# Designing a nanobody against cytochrome b561

Target, cytochrome b561 from Pseudomonadota (possibly a single domain): MLNSTAQIETSNPSRLIRRLCKHWSHKFEVSFDDQQGRIAFGEAQCLLTAGTGSLTAQVQTEDEAQLTRMETVVADHLQRMSADETFNFVWQR

Starting nanobody: EVQLVESGGRLVRTGGSLRLSCAASGYTDSIGIMGWFRQAPGKEREVVAAIQGIIDSTWYADSVKGRFTISRDNAKNTVYLQMNSLKPEDTAVYYCARVRMRFGGGVVPPPGAYWGQGTQVTVSS

Here is the predicted structure of the unmutated complex.
């Protein structure tokens, strides 16, 4: 199992969790509350965790090429879910 | 609005190969999460394989894993099922449909899924 994690600063991490999970819920099973979100990409998954002024995104899969693609897709969608914040994703593996 | 048309089913011998096609017509960005299902006489429809284009991942039922390959061609709005090493128990009407992915790796059709007429695959001994 391969993992990659990024933390971003945001004024409303729970809103980002809710918006991303709702956006994908018709294609993927999701589970979320104000603190955590989980999205099933098949055998891979994305985990979102709210912190104080921050959101942590973790992507997990067994395929390295798929991991790179997930980093890009998750970052792009989180950026699109915010109207007025610009995020800097630094993924750590 | 979206219509799905299955094709390619025919009679083949045990051990043979066959490729099924699922063409989507009408407005659609939906080709990204598609699956193949099958229904043998007297049995419930079961999911066989699924593909999603968001992270380019696939899912297969245990009964076909290693023998069947799902793929897609976005330019043609078409999803394929390559079936190798066919067995008599693969005999069924094969359908394509949209799917939703579940925790634990399973797939299901969303409520109100559209089903076409399917394409008959018959595997003789």
């Amino acid at each position: 199992m391969l993992n990659s994690t990024a933390q971003i600063e945001t004024s409303n991490p729970s809103r980002l969790i809710r918006r991303l999970c709702k956006h994908w819920s018709h294609k993927f099973e999701v589970s979320f509350d104000d603190q955590q979100g989980r999205i099933a990409f098949g055998e891979a998954q994305c985990l979102l965790t709210a912190g104080t002024g921050s959101l942590t995104a973790q992507v997990q899969t067994e395929d390295e090429a798929q991991l790179t693609r997930m980093e890009t897709v998750v970052a792009d969608h989180l950026q699109r879910m915010s109207a007025d914040e610009t995020f800097n994703f630094v993924w750590q593996r | 609005e979206v219509q799905l048309v299955e094709s390619g089913g025919r009679l083949v011998r045990t051990g043979g190969s066959l490729r099924l096609s699922c063409a989507a017509s009408g407005y659609t960005d939906s080709i990204g999460i598609m699956g193949w299902f099958r229904q043998a006489p007297g049995k419930e429809r079961e999911v066989v394989a699924a593909i999603q284009g968001i992270i380019d991942s696939t899912w297969y039922a245990d009964s076909v894993k290693g023998r069947f390959t799902i793929s897609r061609d976005n330019a043609k709005n078409t999803v394929y099922l390559q079936m190798n090493s066919l067995k008599p128990e693969d005999t069924a009407v094969y359908y394509c449909a949209r799917v939703r992915m579940r925790f634990g790796g399973g797939v299901v059709p969303p409520p109100g899924a559209y089903w076409g007429q399917g394409t008959q695959v018959t595997v003789s001994s």

The site centres on target residues Trp24 to Ser31, which run from a helix through a loop into a strand. Nearby lie the target's Arg38 to Gly42 and a helical face bearing Gln66, Arg69, Met70, Val73 and His77. The binder's three loops, CDR1 to CDR3, converge on target Phe28.

Every structure here is predicted, and each verdict on binding is computed from those models rather than measured. Both chains are numbered sequentially, without an antibody scheme. Each trial edits the parent, the best binder so far.

1. Problem: What follows from changing isoleucine 33 to leucine in CDR1? Solution: The design ranks better and becomes the parent. Both isomers rest against target Lys27 and Phe28, so the contacts do not explain the gain, though leucine's shape may fit more comfortably.

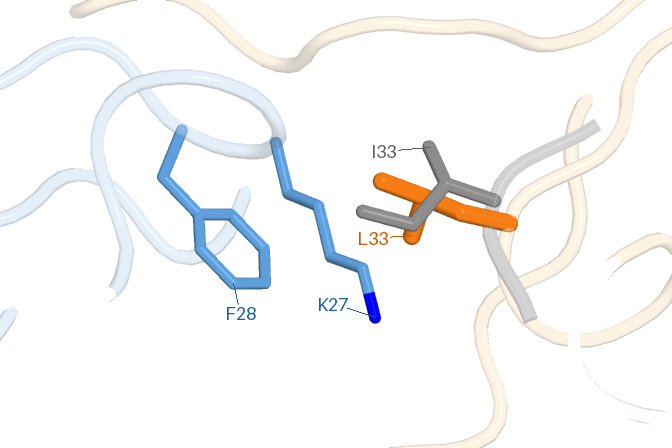
Isoleucine 33 to leucine, with the old side chain gray, the new one orange, and target Lys27 and Phe28 blue. Here and below, any dashes link polar atoms that lie close in one sampled model; some don't hold up in repeat predictions, and the text doesn't count them.

2. Problem: How does leucine 33 to asparagine compare? Solution: Computed binding goes down, so leucine stays. Asn33 still touches target Phe28 and trades packing against target Lys27 for a hydrogen bond to its backbone. Losses elsewhere may matter, including the salt bridge from binder Arg102 to target Glu29.

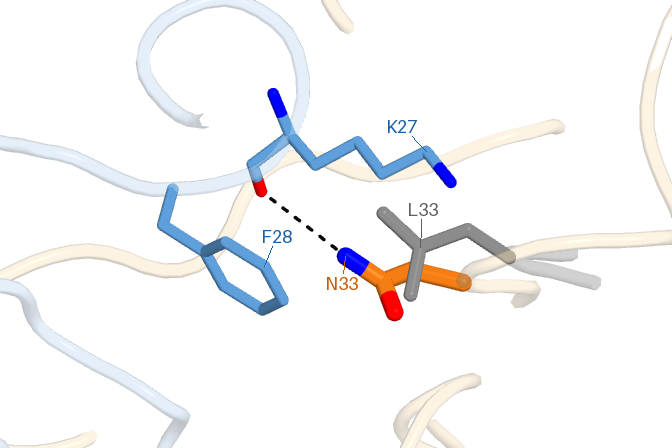
Leucine 33 to asparagine, beside target Lys27 and Phe28.

3. Problem: In CDR3, what does arginine 100 to leucine do? Solution: It is predicted to impair binding. Leucine keeps contact with target Lys27 and Phe28 but loses target His26 and the hydrogen bond to target Ser25's backbone. Binder Arg102 also loses its salt bridge. Arginine's reach and polar tip probably suit this helix end.

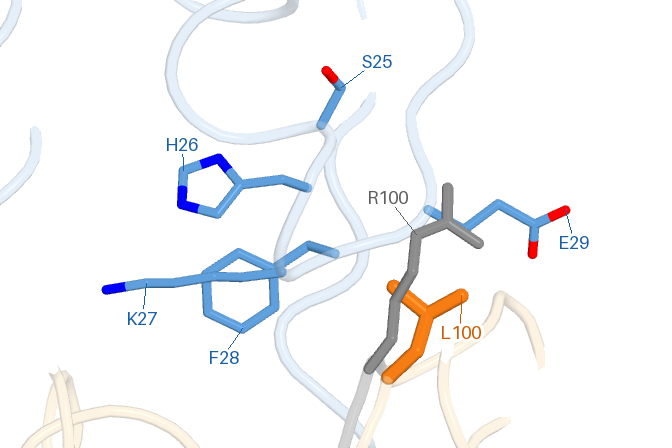
Arginine 100 to leucine, with target Ser25 through Glu29.

4. Problem: What about serine 57 to arginine in CDR2? Solution: It ranks far worse. Serine only grazes target Gln66, and the variant cannot be placed reliably on the target. A long, charged side chain may not fit here.

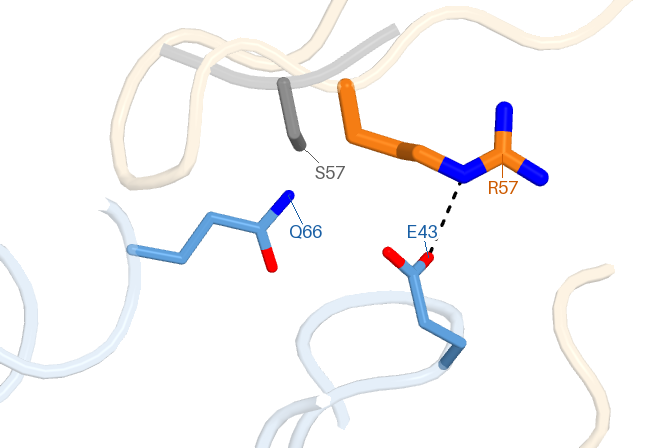
Serine 57 to arginine, near target Glu43 and Gln66.

5. Problem: How do isoleucine 55 to valine, arginine 102 to glutamate, phenylalanine 103 to isoleucine and glycine 105 to glutamine fare together? Solution: Predicted binding is greatly reduced, with no dependable model of the complex. In the parent's CDR3, Arg102 pairs with target Glu29 and Phe103 lies across the target's strands. Charge reversal and loss of the ring are plausible causes, but neither is isolated.

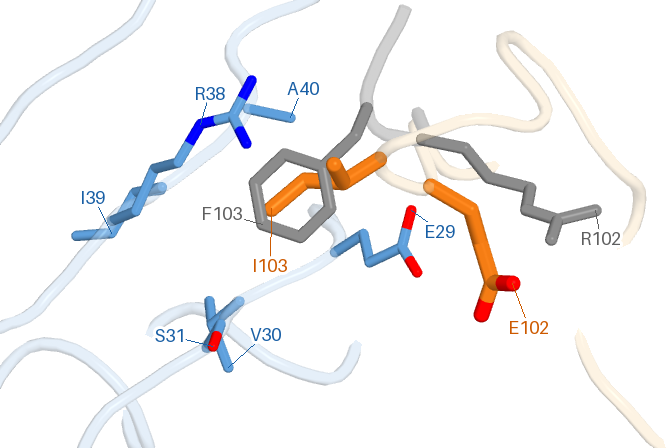
Phenylalanine 103 to isoleucine and arginine 102 to glutamate, overlaid on the parent's pose near target Glu29 and Arg38.

6. Problem: What comes of aspartate 29 to glutamate, methionine 101 to glutamine, phenylalanine 103 to arginine and glycine 105 to lysine? Solution: Computed binding drops sharply, and the binder's placement is uncertain. The parent's Met101 covers target Phe28 and Gly42, while its Asp29 pairs with target Lys27. Making both 101 and 103 polar may undermine packing, though any of the edits could contribute.

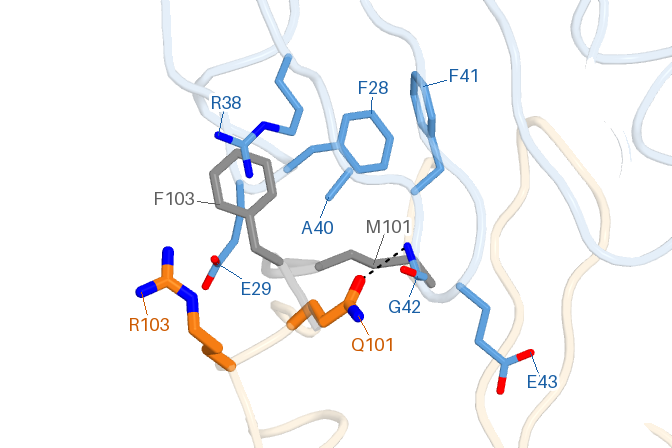
Methionine 101 to glutamine and phenylalanine 103 to arginine, near target Phe28, Glu29 and Arg38.

7. Problem: Back in CDR1, what is the effect of glycine 32 to aspartate? Solution: Predicted binding is improved, and the edit is carried forward. Glycine has no lasting contact, whereas aspartate forms a salt bridge with target Lys27, a likely source of the gain. Binder Gln52 also gains a hydrogen bond to target Phe41's backbone.

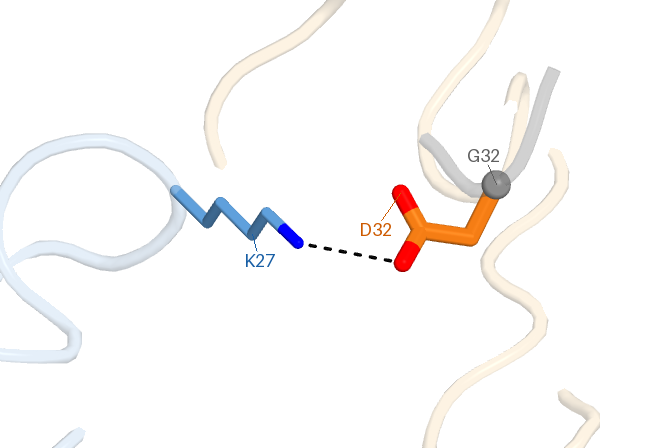
Glycine 32 to aspartate, beside target Lys27.

8. Problem: Where do aspartate 29 to glutamate, leucine 33 to isoleucine, serine 57 to arginine and arginine 102 to tyrosine lead? Solution: The design ranks far worse, with no trustworthy interface to inspect. The set undoes trial 1 beside target Lys27 and Phe28 and repeats the Arg57 of trial 4, which may be enough to explain the drop.

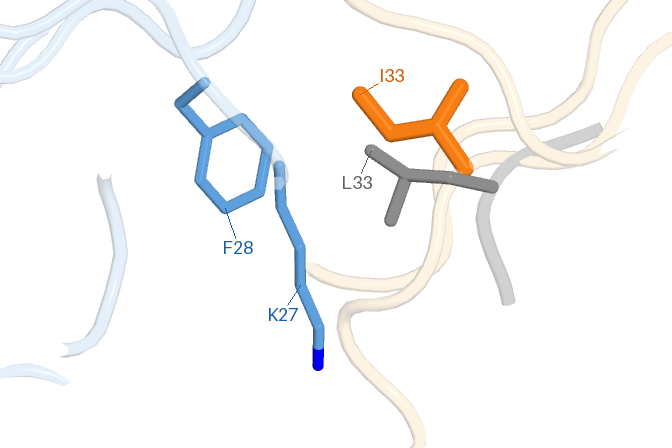
Leucine 33 to isoleucine, with target Lys27 and Phe28.

9. Problem: What happens with leucine 33 to glutamate, isoleucine 55 to glutamine, serine 57 to leucine and arginine 102 to tyrosine? Solution: The combination is expected to hurt badly, and no convincing complex emerges. Binder Leu33 had covered target Phe28, and binder Ile55 target Phe41 and Met70. These polar replacements may suit such oily surfaces poorly, but their effects cannot be separated from the rest.

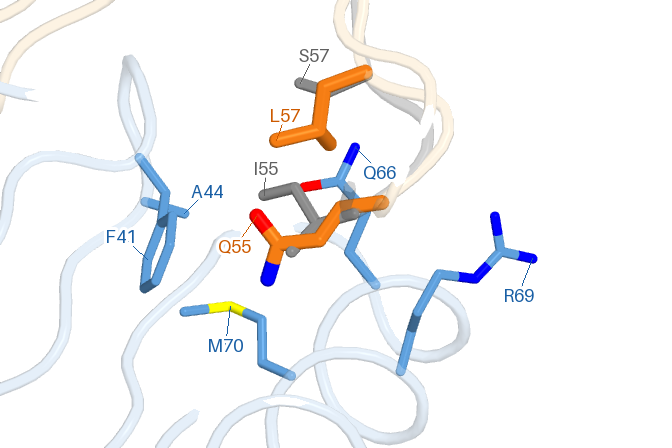
Isoleucine 55 to glutamine and serine 57 to leucine, overlaid on the parent's pose near target Phe41, Gln66 and Met70.

10. Problem: How does CDR2 respond to isoleucine 55 to glutamate alone? Solution: Computed binding falls steeply, leaving no reliable pose. Isoleucine sits against target Phe41 and Met70, where burying a carboxylate would probably be costly.

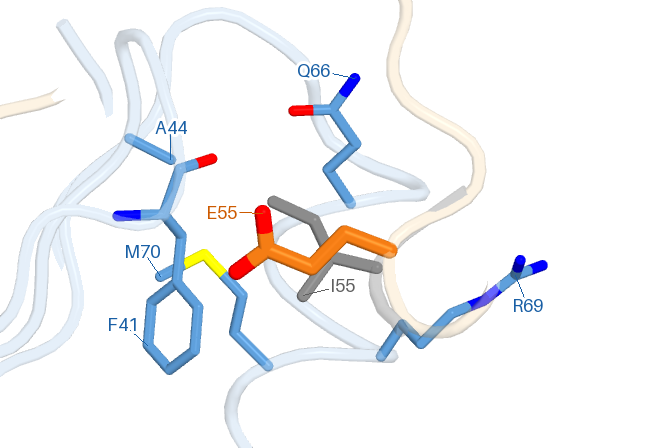
Isoleucine 55 to glutamate, overlaid on the parent's pose near target Phe41 and Met70.

11. Problem: And isoleucine 55 to valine? Solution: Predicted binding is essentially unchanged, and the parent stays. Valine keeps target Phe41 and Met70, touches target Val73 and bonds through its backbone to target Gln66, while binder Gln52 loses its hydrogen bond. A smaller hydrophobic residue seems acceptable, which points suspicion at the other edits in trial 5.

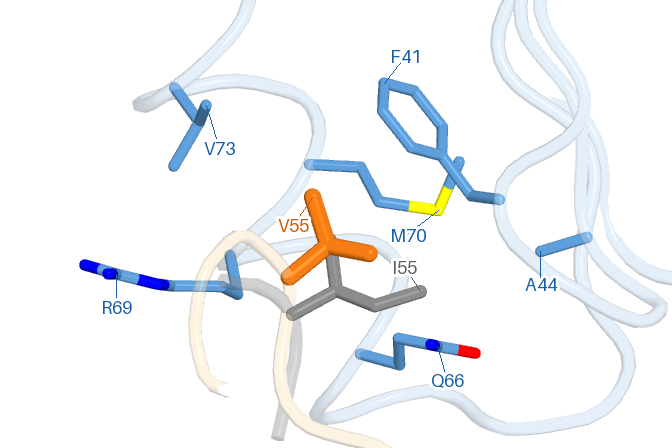
Isoleucine 55 to valine, with target Phe41, Gln66, Met70 and Val73.

12. Problem: What does phenylalanine 103 to tyrosine bring to CDR3? Solution: It ranks worse. Tyrosine retains most of the packing and adds hydrogen bonds to target Ser31 and the backbone of target Arg38, while binder Met101 loses target Phe41. The contacts give no clear explanation, but the new bonds may not repay stripping water from the hydroxyl.

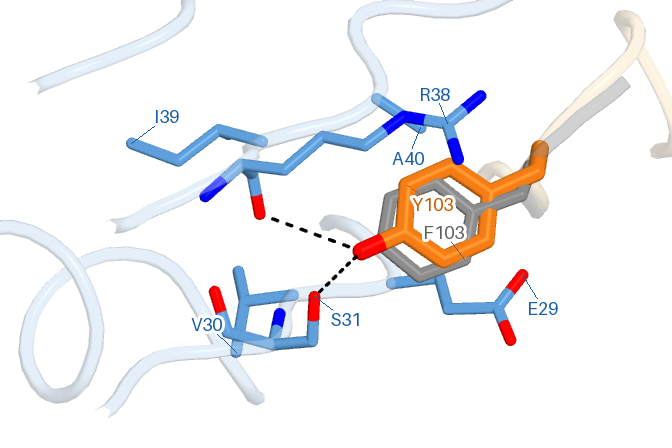
Phenylalanine 103 to tyrosine, with target Glu29, Ser31 and Arg38.

13. Problem: What results from aspartate 29 to tyrosine, isoleucine 54 to aspartate, isoleucine 55 to aspartate and aspartate 56 to serine? Solution: The edits are predicted to impair binding severely, and the docking is unresolved. The parent's isoleucines cover target Phe28, Phe41 and Met70, and its Asp56 pairs with target Arg69. Charge on that hydrophobic patch is a likely contributor, echoing trial 10.

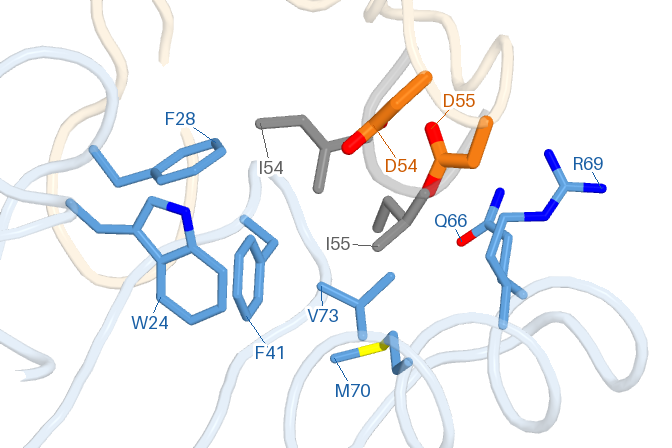
Isoleucines 54 and 55 to aspartate, overlaid on the parent's pose near target Phe28, Phe41 and Met70.

14. Problem: How does glutamine 52 to leucine in CDR2 fare? Solution: Predicted binding is reduced. Glutamine leans on target Phe28 and hydrogen-bonds to target Phe41's backbone, whereas leucine makes no consistent contact. Even beside aromatic rings, an amide can apparently serve better when a backbone partner is within reach.

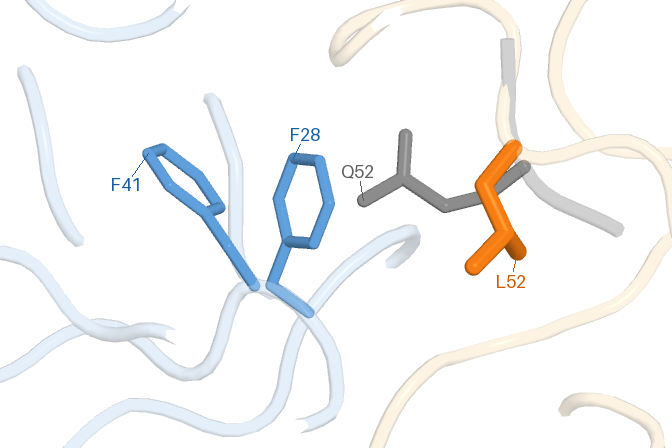
Glutamine 52 to leucine, beside target Phe28 and Phe41.

15. Problem: What of aspartate 56 to tyrosine, serine 57 to glutamine, arginine 100 to asparagine and methionine 101 to tyrosine? Solution: The variant ranks far worse and has no credible bound arrangement. It removes the acid paired with target Arg69 and the arginine bonded to target Ser25. Trial 3 makes the latter loss a suspect, without settling the cause.

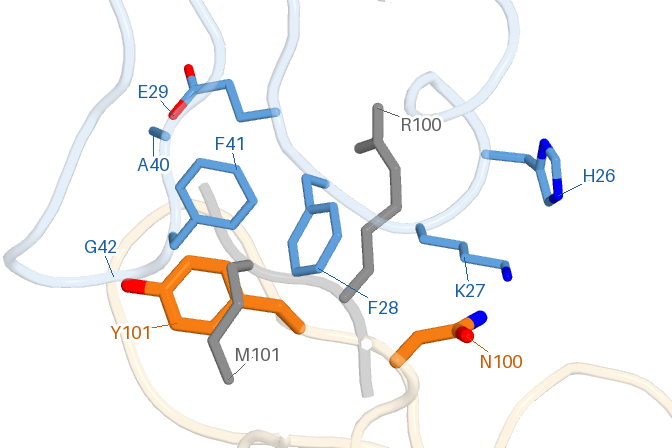
Methionine 101 to tyrosine and arginine 100 to asparagine, near target His26 through Glu29.

16. Problem: How do isoleucine 31 to phenylalanine, leucine 33 to asparagine, aspartate 56 to glutamate and methionine 101 to tyrosine combine? Solution: Computed binding goes up, and all four are kept. Binder Phe31 reaches target His77, where isoleucine had no stable contact. Binder Tyr101 preserves methionine's backbone bonds to target Lys27 and Glu29, and binder Asn33 bonds to that lysine's backbone. Binder Glu56 merely brushes target Arg69, giving up the salt bridge. No single edit can take the credit, and since Asn33 alone ranks worse in trial 2, its cost is probably offset or dependent on context.

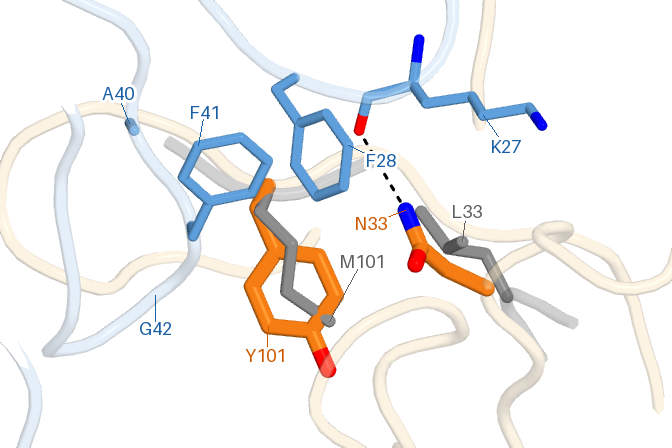
Methionine 101 to tyrosine and leucine 33 to asparagine, near target Lys27, Phe28 and Gly42.

The design from trial 16 is the best overall and ranks far better than the start. Its new residues are Phe31, Asp32, Asn33, Glu56 and Tyr101.

Final nanobody: EVQLVESGGRLVRTGGSLRLSCAASGYTDSFDNMGWFRQAPGKEREVVAAIQGIIESTWYADSVKGRFTISRDNAKNTVYLQMNSLKPEDTAVYYCARVRYRFGGGVVPPPGAYWGQGTQVTVSS

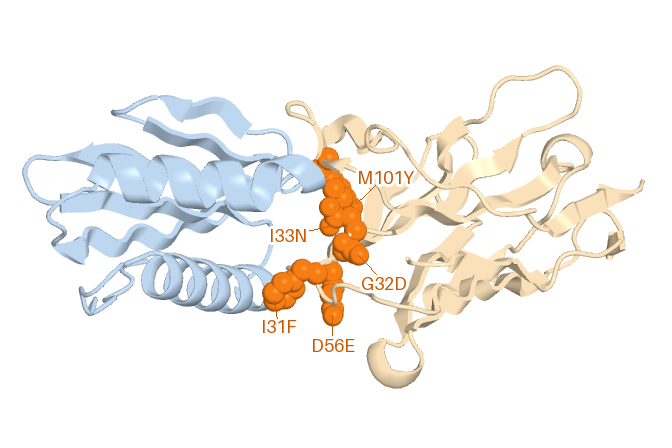
The final complex, with the target pale blue, the binder pale orange and side chains that differ from the start as orange spheres.

What does this target want from a binder? In CDR3, the predictions favor arginine at 100 reaching target Ser25, methionine or tyrosine at 101 over target Phe28 with its backbone paired to the target's, Arg102 facing target Glu29, and phenylalanine at 103 across the strands. In CDR2 they favor glutamine at 52 and hydrophobic side chains at 54 and 55 against target Phe28, Phe41 and Met70. In CDR1 they favor aspartate at 32 joining Asp29 at target Lys27, and possibly an aromatic ring at 31 beside target His77. They argue against an acid at 55, arginine at 57, leucine at 52 or 100, and tyrosine at 103, despite its extra hydrogen bonds.